# Fitting a nanobody to a PPM-type phosphatase domain

A binder that covers a protein surface displaces water from nonpolar and polar groups alike, and each polar group it buries needs a new partner. The site considered here, on a PPM-type phosphatase domain-containing protein from Lactobacillaceae, poses this problem with a mixture of hydrophobic side chains, charges and exposed backbone. All structures and changes in binding described below are computed predictions, not measurements.

Target sequence: MEVAANSVIGKQRISNEDYVGYFKNQQGALIAILADGVGGSNGGEIAASTTVDFIGQAFQNHHISSIIDTKAWLSKTISDVNNKIVEMGIKDESLSKMATTVVVALFFGNQYLLTHLGDSRCYLLRSSQLKQLTVDHSYINFLIEKGEVKDGENIDSNLQNVIVKGLGVSSDADVDISNIQFRPGDQLLLCSDGLTKMVSDETISKILNMRLSGKQKVDRLIDTANDNGGKDNISAILIDDLG

Starting nanobody (VHH): QVQLVESGGGLVQAGDSLRLSCAASGRNFSKYAMGWFRQALGKEREFVAVINWTGGRTYYTDSVKGRFTISRDNAKNTVYLQMNSLKPEDTAVYYCARLDFPLITGWELPQLYDYWGQGTQVTVSS

Backbone model:
């Protein structure tokens, strides 16, 4: 199992409100966490870093005894960091708008748990085919799910970037947690929307299919996003050699 | 059924203060963010302020920062807008709104609010 991670400001930004991390527990199991922060002043970087560090440090002390218990632990841990972010925003007005997305992959044996809040994504490359495993928690996708808007319908540009779920935005941070089996040769990519806004799924797939190291793939993805405009913070975690 | 009823509007002179109230009916008031919007004659509805479900986190449009204060009383199912140092430009119908979505972005977009009051007129003469 190989992990490559990088996070850059992006050409058109002056600060990085994305945060990435990976951590091992005492059993040697891996968790990978990516957060895309938002908020005035320093709020986004604090929300994102708090999220990744809280979950990661909690995982370092977690013993995996069963899938059911580990799902419950992950759900509780995400709820706890949500409460922490809300409390920090209450205590400090400069953090009052802070929130973050989160995407988490927790690996053990030949399987992983996957969960997310927001529009940061997880992709699977399997048999040279790229598939998005997460569904973006966007207002547009919510309307499509309710049958109020058709997929591909023209929508006010102000609504296209609205994200409806995240940490710090409600009293509840309930998550769906998927359990997924690995196959030999699988690659898992966690990324922020700074990548996916600038780089098509076809180009992501092409880069992940190259005979490069994981670090070289991540750096190529980030460089391509910057070359295509670099409009946002750009972050990626690639996990490969899973079989 | 959720109903929102604004009160406290009126005619005042520049420099005066007003306090708007919004009484919410229904259960679960304390679980949702509440906002104030305003609409001047011939203009689109614009964001004024939002307060989270606990009352501890607030956000204001730039033109009212330092002059307006949003607050809430969850025991009374009521949200308030204290408007100080009123200007003629503050003249508008003021609307209370409830946000059921846990938004990361877009707090200022009226399309995202699920329930609205009937509005209360605030008129500020020079």
């Amino acid at each position: 199992m190989e992990v490559a991670a990088n996070s850059v400001i992006g050409k058109q930004r002056i600060s990085n409100e994305d945060y990435v991390g990976y951590f091992k527990n005492q059993q040697g199991a891996l968790i990978a966490i990516l957060a895309d922060g938002v908020g005035g002043s320093n709020g986004g970087e604090i929300a994102a870093s708090t999220t990744v560090d809280f979950i990661g440090q909690a995982f370092q002390n977690h013993h995996i005894s069963s899938i059911i218990d580990t799902k419950a632990w992950l759900s509780k841990t995400i709820s706890d960091v949500n409460n922490k972010i809300v409390e920090m925003g209450i205590k400090d007005e400069s953090l009052s708008k802070m929130a973050t997305t989160v995407v988490v992959a927790l690996f053990f044996g030949n399987q992983y748990l996957l969960t997310h809040l927001g529009d940061s994504r997880c992709y699977l490359l399997r048999s040279s085919q790229l598939k998005q495993l997460t569904v973006d928690h966007s207002y547009i996708n919510f309307l499509i799910e309710k049958g109020e808007v058709k997929d591909g319908e023209n929508i006010d540009s102000n609504l296209q970037n609205v994200i409806v779920k995240g940490l710090g935005v409600s009293s509840d941070a309930d998550v769906d947690i998927s359990n997924i089996q690995f196959r030999p040769g699988d690659q898992l990519l966690l990324c922020s929307d700074g990548l996916t806004k600038m780089v098509s799924d076809e180009t992501i797939s092409k880069i992940l299919n190259m005979r490069l190291s994981g670090k070289q793939k991540v750096d190529r993805l980030i460089d391509t996003a910057n070359d295509n405009g670099g409009k946002d913070n750009i972050s990626a975690i690639l996990i490969d050699d899973l079989g | 059924q959720v109903q929102l009823v604004e009160s406290g509007g009126g005619l005042v002179q520049a420099g005066d203060s007003l306090r708007l109230s919004c009484a919410a009916s229904g259960r679960n008031f304390s679980k949702y963010a509440m906002g104030w919007f305003r609409q001047a004659l011939g203009k689109e509805r614009e964001f004024v302020a939002v307060i989270n479900w606990t009352g501890g986190r607030t956000y204001y449009t730039d033109s009212v920062k330092g002059r307006f204060t949003i607050s809430r009383d969850n025991a009374k199912n009521t949200v308030y807008l204290q408007m100080n140092s009123l200007k003629p430009e503050d003249t508008a119908v003021y609307y209370c709104a409830r946000l059921d979505f846990p938004l990361i972005t877009g707090w200022e977009l009226p399309q995202l609010y699920d329930y609205w009051g009937q509005g209360t007129q605030v008129t500020v003469s020079s």

Numbering runs sequentially along each chain and follows no antibody scheme. The nanobody's CDR2 loop lies against target V86, G89, I90, S96 and K97, while CDR3 reaches from target V38 to Y139. Each variant is built on the running best and compared with it. Substituted positions always belong to the binder.

## The CDR3 loop and the edge of CDR2

The first variant combines G to Y at position 56, I to L at position 104 and T to K at position 105. G56 grazes target G89 and I90. I104 sits among target V38, A99, I163, K165, G166 and V169, with a backbone hydrogen bond to I163, and T105 hydrogen-bonds to the backbone of target N161.

The variant ranks about level with the start, which remains the running best. Y56 rests on target I90, L104 keeps the backbone bond, and K105 forms salt bridges with target D119 and D193 but lies near the like-charged K197. Some packing is lost elsewhere, so gains and losses may cancel.

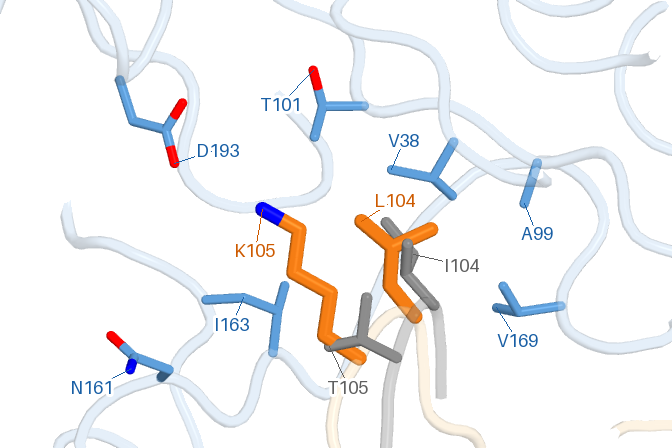
I to L at position 104 and T to K at position 105 near target V38, I163 and D193, with old side chains gray, new ones orange and target residues blue. Only one of the repeated predictions is pictured each time, with dashes for its possible hydrogen bonds; the discussion ignores those that don't recur across predictions.

Next is P to I at position 102, where the proline lies against target K165 and V169. This variant ranks lower and is dropped. Its pose is too uncertain for contacts to be read. Proline restricts the backbone and may hold CDR3 in shape, but that explanation is tentative.

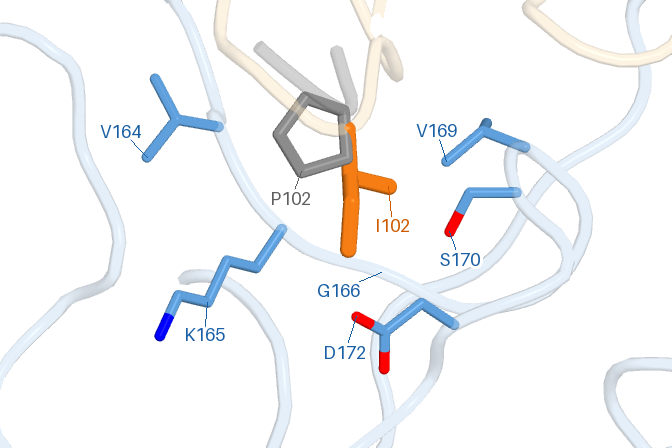
P to I at position 102, beside target K165 and V169.

The neighboring F101 touches target Y139, F142 and V164. With F to I at position 101, the nanobody is predicted to bind more tightly, and this variant becomes the running best. Isoleucine meets the same three residues, although binder P102 loses contact with target K165. The contacts do not explain the gain; a compact, branched side chain may simply fit this patch better than a ring.

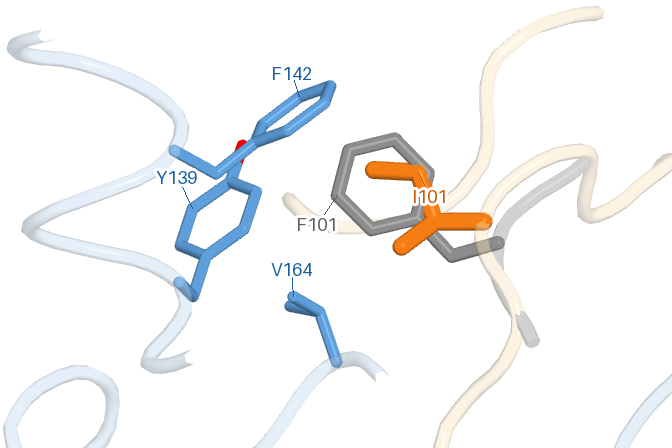
F to I at position 101, with target Y139, F142 and V164.

The substitution G to H at position 56 replaces the glycine that only brushes target G89. The modelled interface improves greatly, and H56 is carried forward. The histidine lies against target I90, probably covering nonpolar surface that glycine leaves open. Tyrosine also reaches I90 in the first variant, without a net gain, though its companion substitutions prevent a direct comparison.

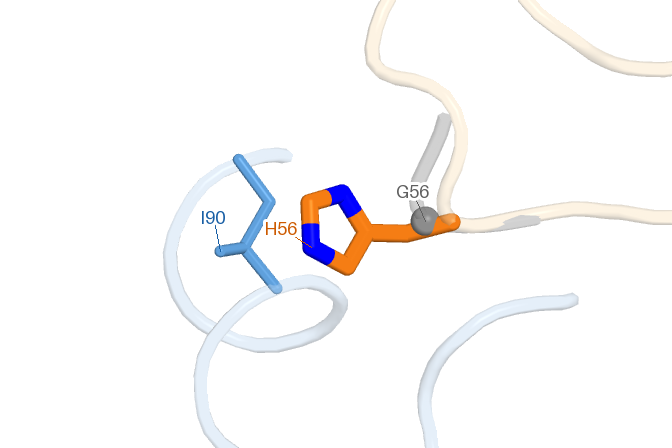
G to H at position 56, next to target I90.

## Residues flanking the contact patches

Binder E108 in CDR3 has no lasting contact with the target. The variant with E to Y at position 108 scores about the same as the running best and is not kept. Tyrosine finds no steady partner either, which probably explains the indifference. Binder R57 loses a hydrogen bond to the backbone of target K97, at no evident cost.

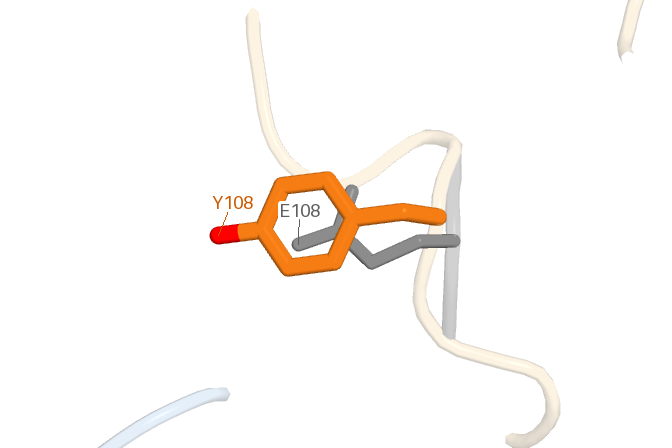
E to Y at position 108, with no target residue close enough to be drawn.

In CDR2, T to V at position 54 exchanges a hydroxyl for a methyl group on a residue touching target I90. The ranking is essentially unchanged, and threonine stays. Valine keeps the contact, binder H56 adds packing on target G89 and S96, and binder R57 again loses its bond to K97. The two similarly shaped side chains appear interchangeable here.

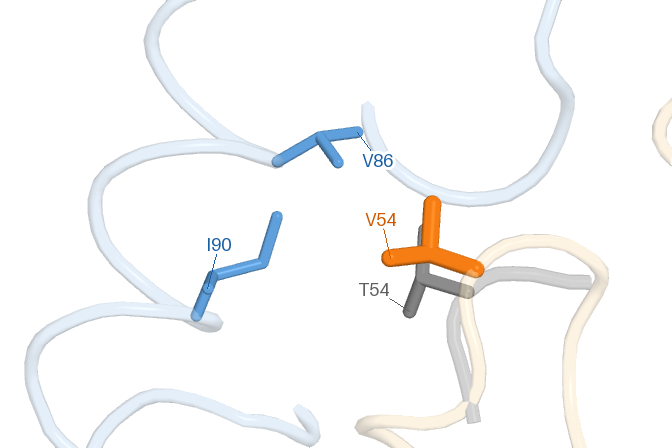
T to V at position 54, near target V86 and I90.

Binder T105 now hydrogen-bonds to the backbone of both N161 and I163 in the target. After T to R at position 105, predicted binding is weaker, so the substitution is discarded. Arginine retains only the bond to N161 and forms no salt bridge. It plausibly brings a bulky charge to the interface without compensation.

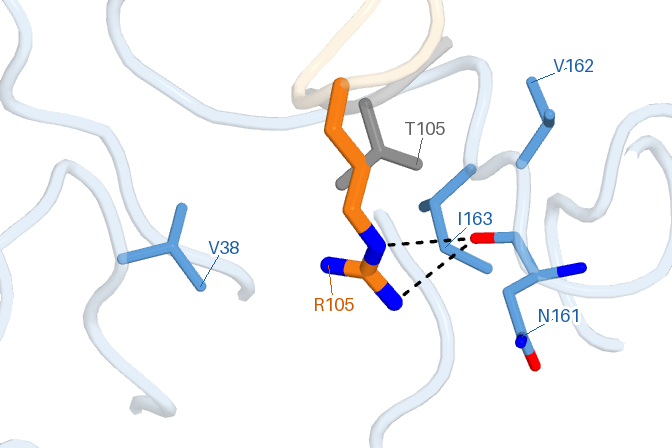
T to R at position 105, beside target N161, V162 and I163.

## The cleft near V38 and the surfaces on either side

The next variant carries R to M at position 57, Y to S at position 59 and I to M at position 104. R57 lies against target S96 and K97 and hydrogen-bonds to the backbone of K97 and G168. Y59 also rests on K97, while I104 contacts target V38, I163, K165 and G166.

This combination scores above the running best and replaces it. M57 keeps the packing without the hydrogen bonds, S59 hardly reaches K97, and binder T105 loses both its bonds. M104 touches target V38, A99, T100, T101, I163 and V169 and preserves the backbone bond to I163. Flexible methionine may fill this cleft better, and removing a positive charge beside K97 may help, but no substitution can be credited alone.

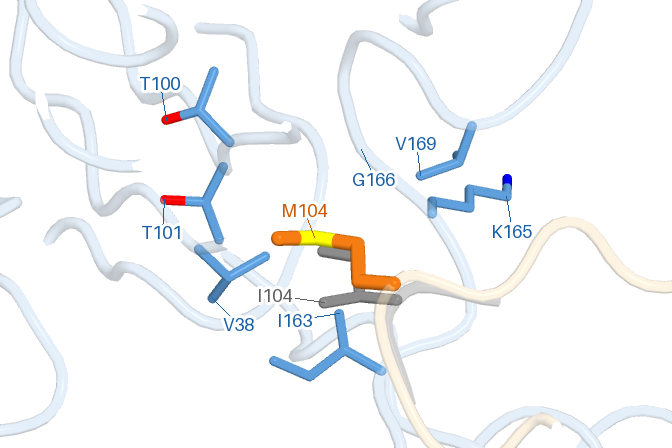
I to M at position 104, among target V38, T100, T101, I163 and V169.

Farther along CDR3, L112 nestles against target Y139, L159 and V162. The variant with Y to be placed there, L to Y at position 112, is inferior by the score and is set aside. Tyrosine touches the same residues, but binder L109 loses contact with target N158. The larger ring may disturb the adjoining loop.

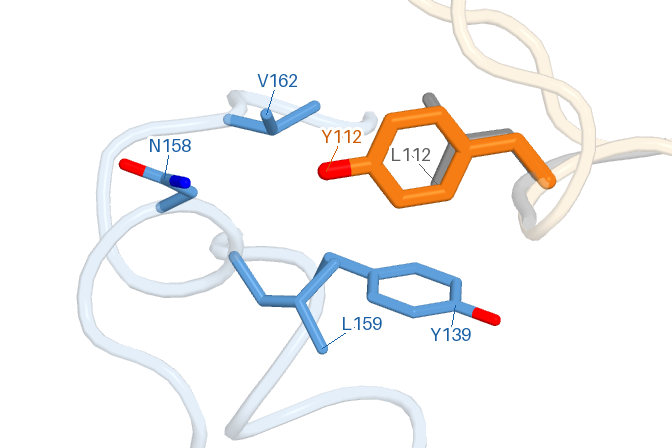
L to Y at position 112, with target Y139, N158, L159 and V162.

Another variant joins W to G at position 53, H to Y at position 56 and I to Y at position 101. W53 spans target V86, V169, S170 and S171, H56 touches I90, and I101 meets Y139, F142 and V164.

The modelled interface deteriorates sharply, and none of these substitutions is kept. G53 has no stable contact, Y101 misses target V164, and binder T54 leaves I90. Y56 spreads over target V86, G89, I90 and S96 and binder T105 regains its bonds, evidently without making up the difference. Losing the broad tryptophan surface is a likely cause, though it is not tested separately.

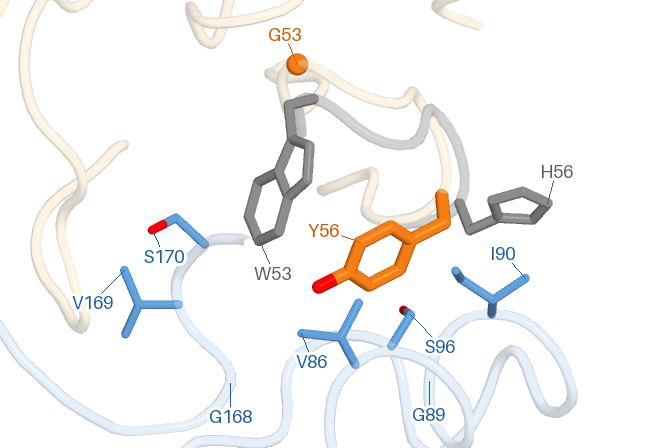
W to G at position 53 and H to Y at position 56, near target V86, I90, S96 and V169.

The substitution L to M at position 112 again replaces the leucine against target Y139, L159 and V162. It ranks lower, and leucine stays. Methionine loses L159, although binder T105 recovers both hydrogen bonds. Leucine's branched shape seems to suit this patch better than a linear chain.

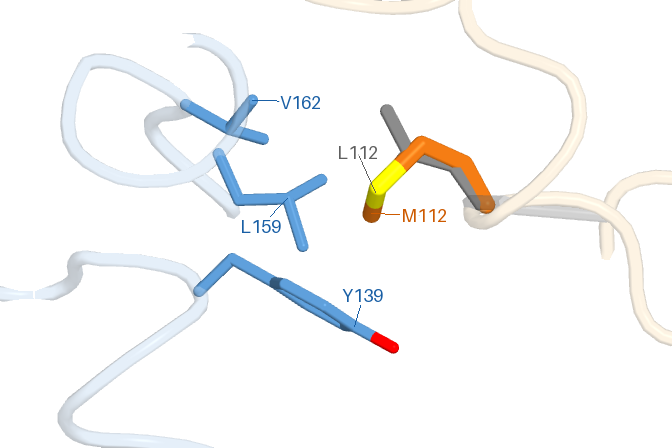
L to M at position 112, facing target Y139, L159 and V162.

## The helix at I90 and the patch at Y139

A further variant has T to S at position 54, H to K at position 56 and T to R at position 105. T54 and H56 both rest on target I90, while T105 only skims target N161, V162 and I163.

It is predicted to bind much more weakly and is dropped. S54 loses I90, K56 still touches it, and binder W53 loses target V169. R105 bonds to the N161 backbone and forms a salt bridge with target D119, which does not rescue the variant. Poorer nonpolar packing in CDR2 may contribute, and arginine at 105 has already proved unfavorable alone.

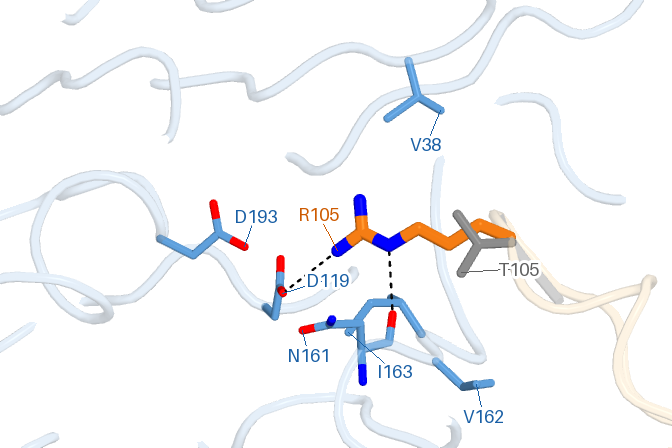
T to R at position 105, near target D119, N161 and D193.

Binder T58 makes only glancing contact with target K97. With T to F at position 58, the design scores below the running best, which stands. Phenylalanine settles against target E93, and a carboxylate is probably a poor partner for this nonpolar ring.

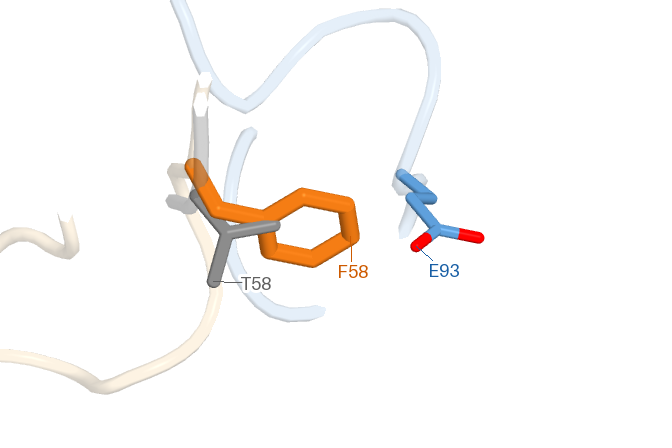
T to F at position 58, beside target E93.

Then L to K at position 112 changes the residue facing target Y139, L159 and V162. The variant ranks far lower and is discarded. Lysine keeps all three contacts, and binder H56 and T105 gain hydrogen bonds to target S96 and I163, respectively. The likely cost lies in placing a charge against a hydrophobic patch.

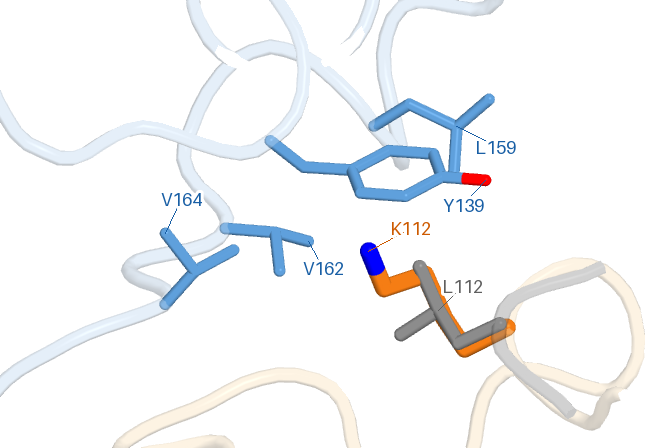
L to K at position 112, with target Y139, L159, V162 and V164.

Another combination is M to R at position 57, I to F at position 101 and Q to E at position 111. M57 touches target S96 and K97, I101 meets Y139, F142 and V164, and Q111 has a hydrogen bond involving backbone with target Y139.

This variant is greatly inferior by the score and is not kept. R57 and F101 retain the packing partners, and binder T105 regains its bond to target N161. E111, however, loses the Y139 bond and approaches the like-charged target D156. Repulsion may add to the cost of undoing the favorable isoleucine, although the effects are not separated.

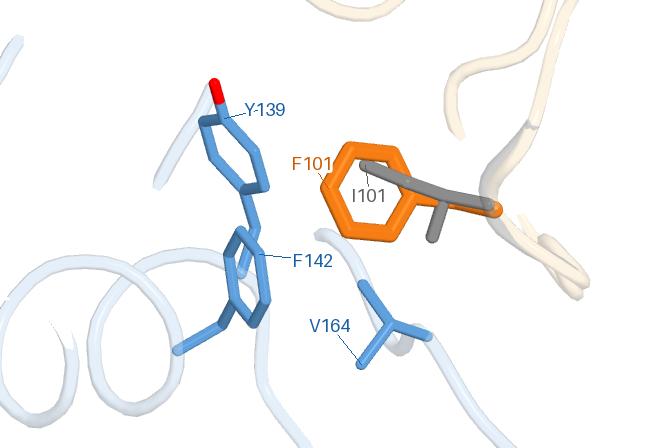
I to F at position 101, against target Y139, F142 and V164.

## What the target asks of a binder

The overall best design differs from the start by H56, M57, S59, I101 and M104. It ranks far higher than the start, and its interface is predicted with confidence.

Final nanobody: QVQLVESGGGLVQAGDSLRLSCAASGRNFSKYAMGWFRQALGKEREFVAVINWTGHMTSYTDSVKGRFTISRDNAKNTVYLQMNSLKPEDTAVYYCARLDIPLMTGWELPQLYDYWGQGTQVTVSS

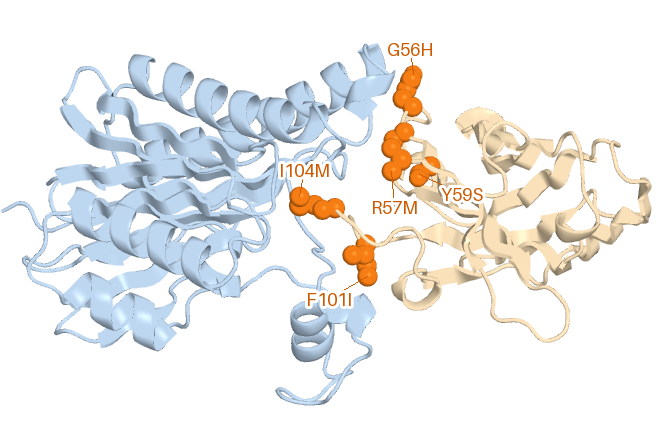
The final complex, with the target pale blue, the binder pale orange and side chains that differ from the start as orange spheres.

In CDR2, the predictions favor histidine at 56 and threonine or valine at 54, both against target I90. They also support keeping the broad W53 over target V86 and V169 to S171, although its removal is tested only in combination.

In CDR3, they favor proline at 102 and branched aliphatic side chains facing target Y139: isoleucine at 101 and leucine at 112. Binder M104 occupies the cleft near target V38 and bonds to the I163 backbone, but its advantage is shown only together with M57 and S59. Binder L103, L109 and Q111 complete the interface at target V164, N158 and Y139.

The predictions discourage tyrosine, methionine and especially lysine at 112, arginine at 105, phenylalanine at 58 and, less certainly, a negative charge at 111. Overall, they favor well-fitted, uncharged side chains, and added hydrogen bonds or salt bridges do not reliably compensate for a poorer fit.